Researcher: The site on this target, a DUF1905 domain-containing protein, mixes aromatic rings with charged side chains. How does a nanobody cover the greasy parts while leaving the polar groups with partners or water?

The target sequence is: MFVFDAELWVWDARRMDTWTFVTLPEDVSDQIRDIATPGAGFGAVKVRVGVGASNWSTSVFPDKQSGCYVLPIKAAVRKKNAIEAGDVVEVTVEVV

The starting nanobody is: ELQLVESGGGLVQAGGSLTVSCAASGFTSGSYTAGWSRQAPGKERELVAYIFDAGGAIYEDTVKGRFTISRDNAKNTLYLQMNSLKPEDTAMYYCARVSPTERGYAYWGQGTQVTVSG

Folding the sequences together gives this model.
């Protein structure tokens, strides 16, 4: 179980109604990478996620630019919790 | 120079299948995240599916089990296979590729129209 604050960001800031993501902190990303199969390379890791009132299962994905994992935040989660790009939110992640 | 061109849209009856494609040109080989969004009339553009360079994919809940995103790196082409289509899948479908150098910027195609009657 990892708990951290992260800023929501978007694929394209010119289109605020597009896909939104958070980047997992470097220390959390490193720990998740250690839990994942070492020989599998930089692949997606299945997780359970909590943000505000929402809890769901999804995957986190490696981002080569940051060396960290990236978590997609679906529009339904954003609307339910009244959050948008630029907000800092508390995220819980548990590797499954 | 950098171009994304969608194709394969059209009219299909409910329950049918359709594959849309996104040809990329001007992009160098390498790792990238890409995906599909859609916009129905009077609605916000919404995520449909995306695929990371490592091959993992995520889907919007209403399309899970019906849509499959895939990529052919040799052809520099992204695909979305859509099965069990419903009238609510009617939308303009856009492909996107995340900028490799500028966070918060993506390249978008012009879109291909998918219309599901029934």
């Amino acid at each position: 179980m990892f708990v951290f604050d992260a800023e929501l960001w978007v694929w394209d800031a010119r289109r605020m109604d597009t896909w939104t993501f958070v980047t997992l902190p470097e220390d959390v990303s490193d720990q998740i990478r250690d839990i994942a199969t070492p020989g599998a390379g930089f692949g997606a890791v299945k997780v359970r996620v909590g943000v505000g009132a929402s809890n769901w299962s999804t995957s986190v994905f490696p981002d080569k630019q940051s060396g960290c994992y990236v978590l997609p935040i679906k529009a339904a989660v954003r609307k339910k919790n009244a959050i948008e790009a630029g907000d800092v939110v508390e995220v819980t992640v548990e590797v499954v | 120079e950098l171009q994304l061109v969608e194709s394969g849209g059209g009219l299909v009856q409910a329950g049918g299948s359709l594959t849309v494609s996104c040809a990329a040109s001007g992009f160098t080989s390498g790792s990238y995240t890409a995906g599909w969004s859609r916009q129905a009339p009077g609605k916000e553009r919404e995520l449909v599916a995306y695929i990371f360079d490592a091959g993992g994919a995520i889907y919007e809940d209403t399309v899970k089990g019906r849509f499959t995103i895939s990529r052919d790196n040799a052809k520099n082409t992204l695909y979305l296979q859509m099965n069990s289509l419903k009238p609510e899948d009617t939308a303009m479908y856009y492909c996107a590729r995340v900028s490799p150098t500028e966070r918060g910027y993506a390249y978008w195609g012009q879109g291909t129209q998918v219309t599901v009657s029934g």

Modeller: Every structure and outcome here is a computed prediction, with no laboratory measurement behind it. Numbering runs sequentially along each chain, without an antibody scheme.

At the start, binder Y50, F52 and I58 in CDR2 cover a patch including target F21, F61 and P72. CDR3 lies along target W11, and the framework meets target W19. Each step builds on the working design, the best so far, and only improvements carry forward.

Researcher: Are A57Y and A106R together likely to make the binder stickier?

Modeller: No, it is predicted to be far less sticky. Binder A57 only grazes target F61, while A106 rests on target W11 and pairs with its backbone. The variant has no reliable bound arrangement. Crowding is plausible, but either mutation could be responsible.

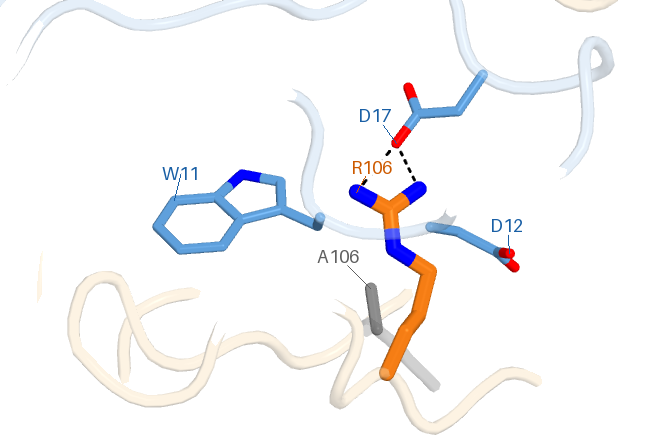
A106R is shown near target W11, D12 and D17, with the old side chain gray, the new one orange and target residues blue. Each close-up shows one of several predicted models, with close polar atoms joined by dashes; the discussion ignores those that don't recur across predictions.

Researcher: Would one anticipate weaker binding from G56S, A57P and V98S?

Modeller: Yes, weaker binding is expected. Binder G56 and A57 skim target F61, and V98 in CDR3 leans on target W11. The variant cannot be placed with confidence. CDR2 may be distorted, or serine may suit the tryptophan poorly.

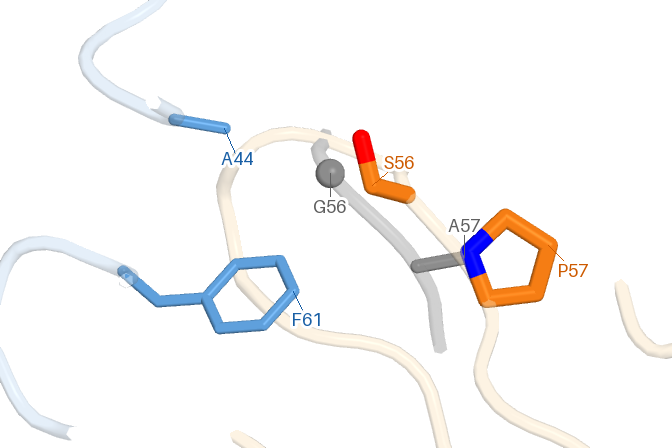
G56S and A57P are shown beside target A44 and F61.

Researcher: With I58R and R103H, would you call the binder stronger or weaker?

Modeller: Much weaker, as modelled. Binder I58 covers target F61 and P72, while R103 in CDR3 touches target W9 and hydrogen-bonds to T23. No dependable complex emerges, so I cannot say which replacement costs more.

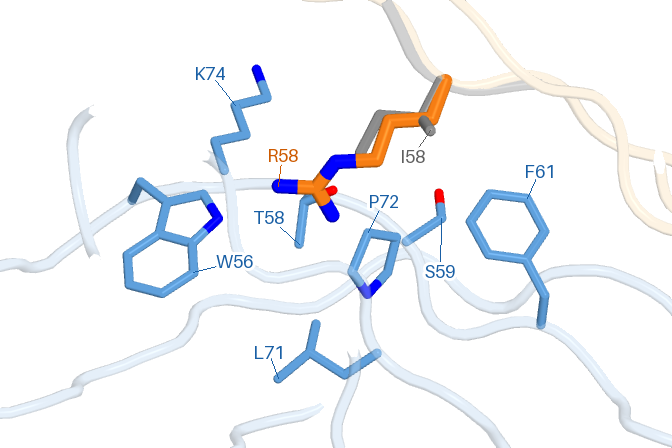
I58R, laid onto the earlier design's pose, is shown near target F61, P72 and K74.

Researcher: Can I order V98P without worrying about losing binding?

Modeller: Yes, going by the prediction, binding should improve, and P98 joins the working design. Both valine and proline sit against target W11, so the contacts do not explain the gain. Proline restricts the backbone and may hold CDR3 in a suitable shape.

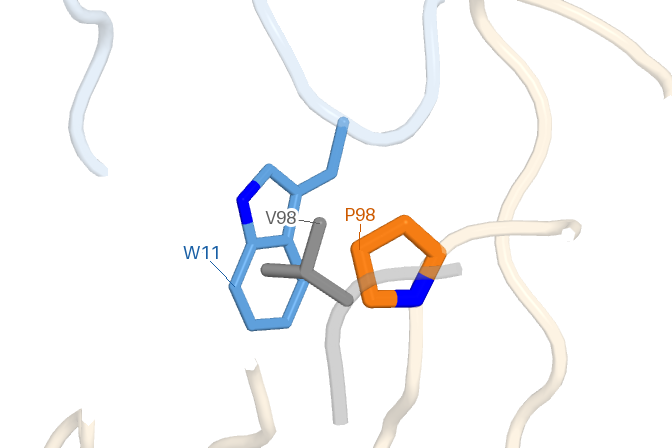
V98P is shown against target W11.

Researcher: What happens to binding with D53S?

Modeller: It is predicted to go down. In CDR2, serine replaces a close approach between negative charges with a hydrogen bond to target D63, and keeps the bond to the backbone of target K64. That looks attractive, but packing against K64 disappears, which may outweigh it here.

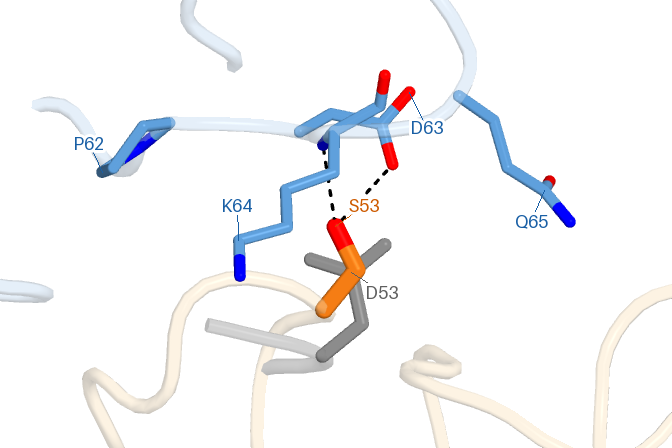
D53S is shown with target P62, D63, K64 and Q65.

Researcher: Could you tell me whether G56L with G104A tends to improve or spoil binding?

Modeller: The pair is predicted to spoil it badly. Binder G56 brushes target F42 and F61, and G104 in CDR3 bonds backbone to backbone with target A13. The variant's placement is uncertain. Either site may need glycine's small size or backbone freedom.

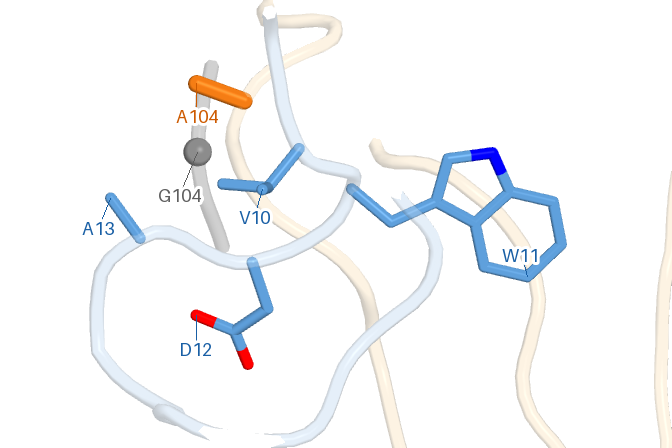
G104A is shown beside target V10, W11, D12 and A13.

Researcher: Are F52I and D53W likely to make it stickier?

Modeller: No, far less sticky in the prediction, with no trustworthy docked structure. Binder F52 lies against target F21 and F61, and D53 bonds to the backbone of target K64. Losing the ring, or putting a bulky one beside that polar loop, could each hurt.

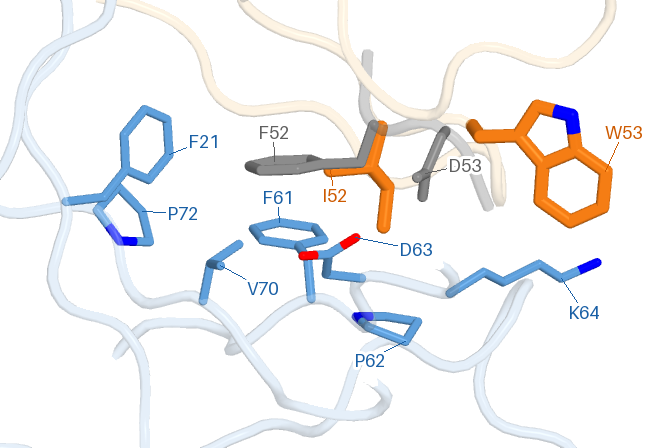
F52I and D53W are shown with target F21, F61, D63 and K64.

Researcher: Would you anticipate Y50V with I58D binding less well than the working design?

Modeller: No, better binding is predicted, and both are kept. Binder Y50 touches target W11 and F21, whereas valine meets W11 and W19. Aspartate at 58 gives up isoleucine's contacts with target W19 and P72, retains F61 and forms a salt bridge with K74, which binder D61 relinquishes. The backbone of binder Y59 also bonds to that lysine, and binder S31 to target K64. The new charge pairing may help, though neither mutation is tested alone.

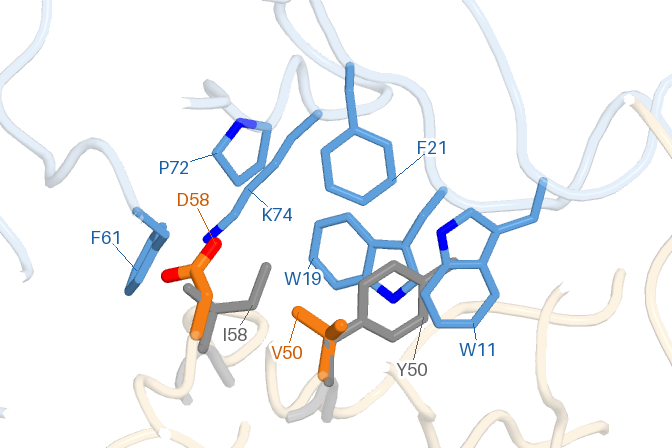
Y50V and I58D are shown among target W11, W19, F61 and K74.

Researcher: Would F52T give a stronger or weaker binder?

Modeller: A far weaker one is predicted. Binder F52 nestles among target F21, F61 and V70, and with threonine no convincing complex forms. This single mutation suggests that the hydrophobic patch needs more than a small polar side chain offers.

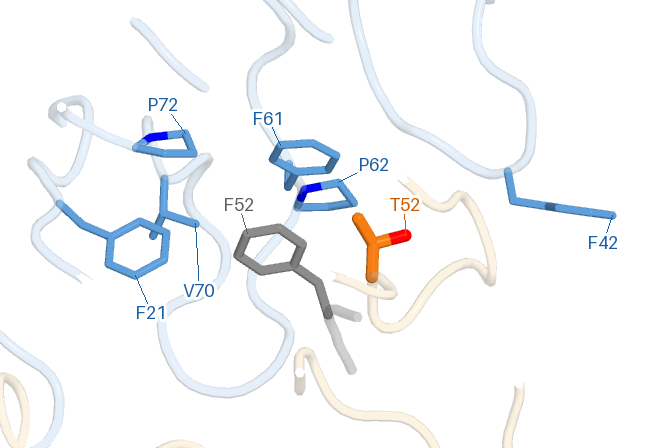
F52T is shown with target F21, F61 and V70.

Researcher: Can I safely order G56V, D58Y and Y59R together?

Modeller: No, predicted binding drops sharply. Valine reaches target G43 and P62, where glycine makes little contact, and tyrosine at 58 covers target F61 and P72. However, target K74 loses both the salt bridge from binder 58 and the backbone bond from 59. Added packing may be poor compensation, although all three mutations are suspects.

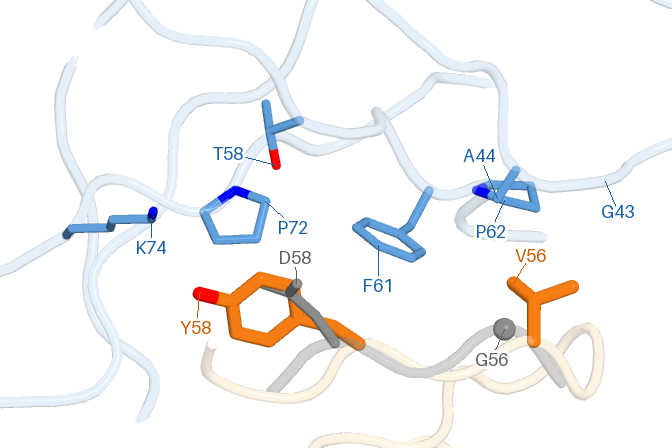
D58Y and G56V are shown near target G43, F61, P62, P72 and K74.

Researcher: What happens to binding in the Y105P variant?

Modeller: It is expected to fall. Binder Y105 in CDR3 pairs with the backbone of target W11 and lies against R14. Proline touches target W11 and D12 and bonds to R14, but lacks an amide hydrogen, and the pairing disappears. Binder G104, A106 and W108 also lose hydrogen bonds, which new ones from P100 and R103 apparently cannot offset.

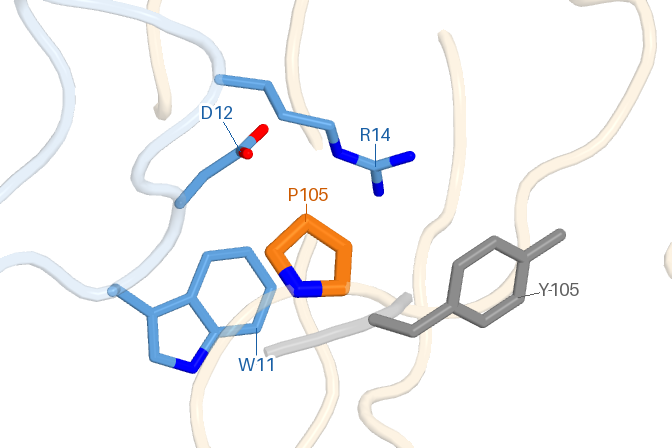
Y105P is shown with target W11, D12 and R14, with the old binder laid onto the new pose.

Researcher: Do D53Y and Y105W tend to improve or spoil binding?

Modeller: They spoil it severely in the prediction. Tyrosine at 53 spreads over target P62, D63 and K64 but loses the hydrogen bond to K64's backbone. Tryptophan at 105 touches target W11 without the former backbone pairing. Both trade a hydrogen bond for bulk, which may be the cost.

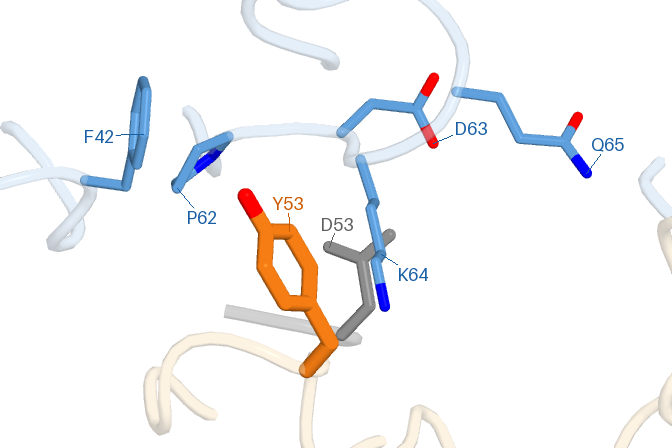
D53Y is shown beside target P62, D63 and K64.

Researcher: Is F52M with P98V likely to make the binder stickier?

Modeller: No, it is modelled as much less sticky. Of phenylalanine's target partners F21, F61 and V70, methionine keeps only F61. Valine at 98 still meets target W11 but undoes an earlier gain, so both may contribute.

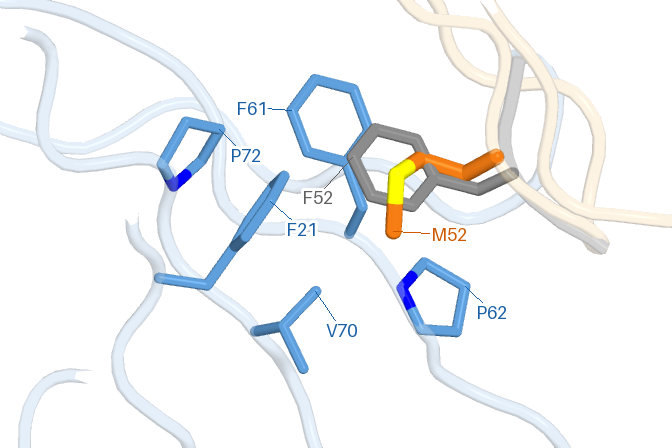
F52M is shown with target F21, F61 and V70.

Researcher: Would one anticipate weaker binding with G35S and Y105F?

Modeller: No, comparable binding is predicted, so the working design stays. Serine at 35 in CDR1 makes fuller contact with target W11 than glycine does. Phenylalanine retains the backbone pairing with target W11 and the contact with R14, suggesting that tyrosine's hydroxyl matters little.

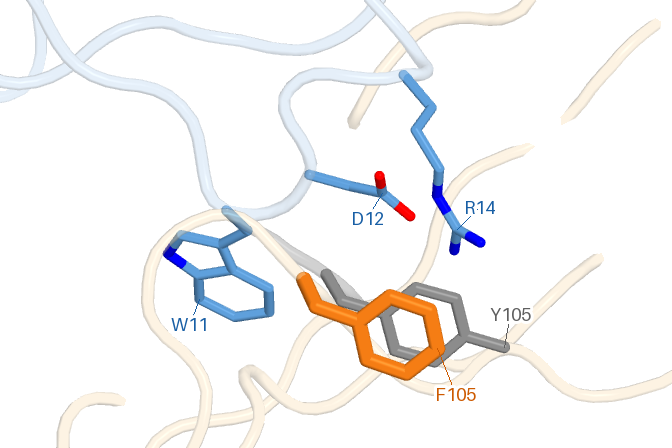
Y105F is shown beside target W11, D12 and R14.

Researcher: With D53S, A54G and E102R, is the result stronger or weaker?

Modeller: Stronger, by prediction, and all three enter the working design. Serine again swaps a like-charge approach for a hydrogen bond to target D63. Where alanine rests on target P62, glycine bonds to its backbone. Binder 102 in CDR3 has no lasting contact either way, while framework L47 gains a backbone bond to target W19. Since D53S alone is unfavorable in an earlier design, context seems to matter; perhaps glycine lets the turn adjust.

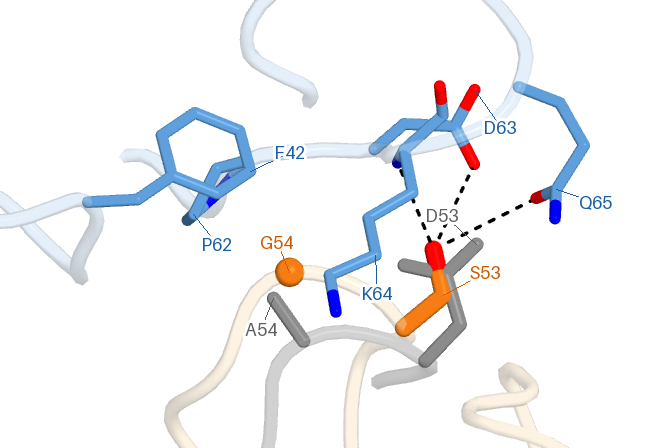
D53S and A54G are shown with target P62, D63 and K64.

Researcher: Can I order S31W with A106Q without risking binding?

Modeller: No, a large drop is expected. Binder 31 in CDR1 touches target K64 either way. Glutamine at 106 bonds to the backbone of target W11, but alanine's backbone bonds to target D12 and R14 vanish, as does binder W108's bond to D12. The longer side chain may disturb a close fit, though its effect is not isolated.

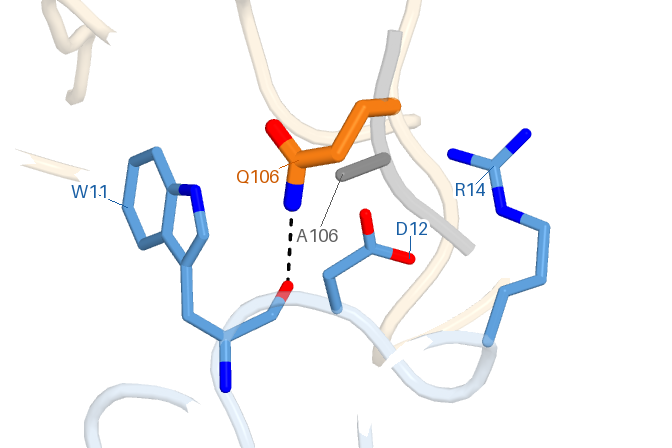
A106Q is shown near target W11, D12 and R14.

Researcher: What happens to binding with V50Y, S53D and P98V?

Modeller: Computed binding goes down steeply. These restore starting residues. Tyrosine adds contacts with target F21 and P72, aspartate again puts negative charge beside target D63, and valine stays on target W11. Binder L47 loses its bond to target W19. The blame cannot be divided, but extra contacts evidently guarantee nothing.

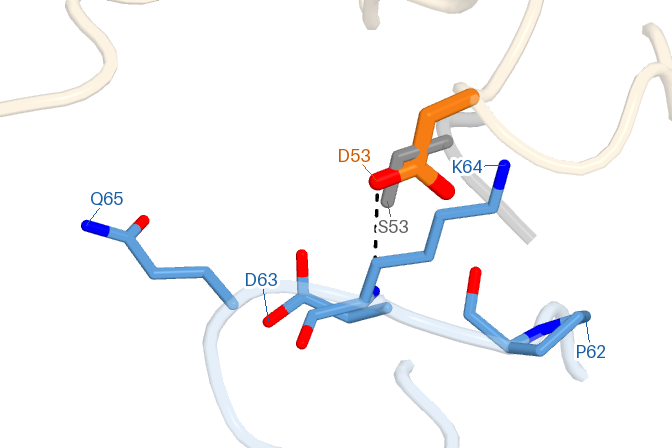
S53D is shown beside target P62, D63, K64 and Q65.

Researcher: Could you say whether A57V tends to improve or spoil binding?

Modeller: It is predicted to spoil it greatly. Both residues only graze target F61, so the contacts offer no explanation. Valine's branching might disfavor the local shape of CDR2.

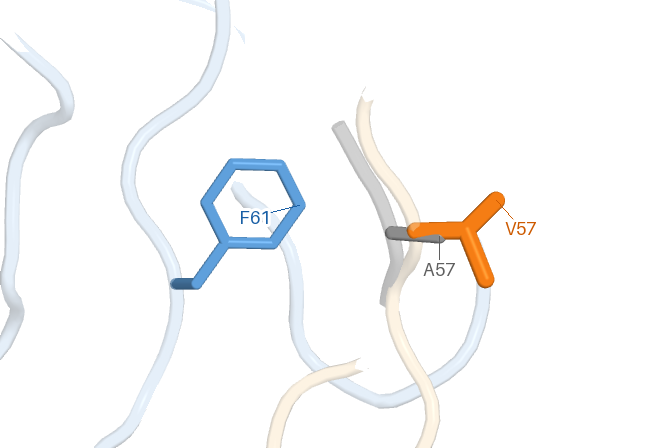
A57V is shown near target F61.

Researcher: Are S53L and Y105W likely to make the binder stickier?

Modeller: No, far less sticky is the prediction, and the variant has no reliable placement. Leucine cannot reproduce serine's side-chain hydrogen bonding at target D63 and K64. Tryptophan may upset binder 105's backbone pairing with target W11, but it is never tested alone.

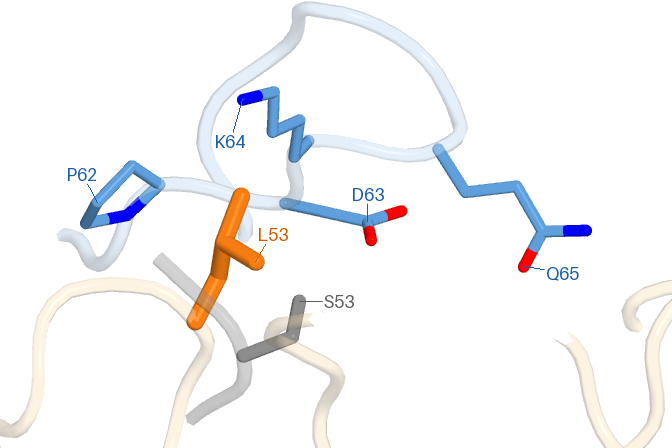
S53L is shown with target P62, D63, K64 and Q65.

Researcher: Which design comes out best overall?

Modeller: The one carrying Y50V, D53S, A54G, I58D, V98P and E102R. It is predicted to bind far better than the start, with a confidently modelled interface.

Its sequence is: ELQLVESGGGLVQAGGSLTVSCAASGFTSGSYTAGWSRQAPGKERELVAVIFSGGGADYEDTVKGRFTISRDNAKNTLYLQMNSLKPEDTAMYYCARPSPTRRGYAYWGQGTQVTVSG

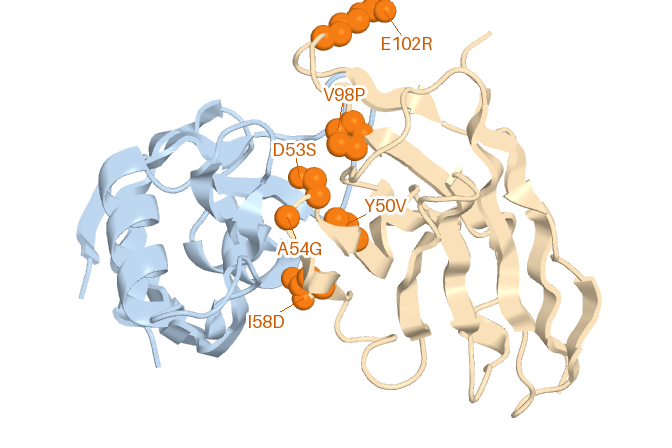
The final complex shows the target in pale blue and the binder in pale orange, with side chains that differ from the start as orange spheres.

Researcher: What does this target want from a binder?

Modeller: The predictions favor compact nonpolar side chains around target W11 and W19, as at binder L47, V50 and P98, with the clearest evidence for proline. They favor an aromatic ring at binder 52 against target F21 and F61.

Around that core, they favor well-placed polar partners: binder D58 for target K74, and S53 together with G54 for target P62, D63 and K64. Those preferences come from combined mutations. In CDR3, binder G104, Y105 and A106 supply backbone hydrogen bonds to the target loop from W11 to R14, and phenylalanine appears acceptable at 105.

The predictions argue against threonine at binder 52, valine at 57 and proline at 105, each unfavorable alone. Less directly, they discourage bulky residues at 53 and 106 and replacing the glycines at 56 and 104. Small residues at these positions seem to give the backbone room to meet the target.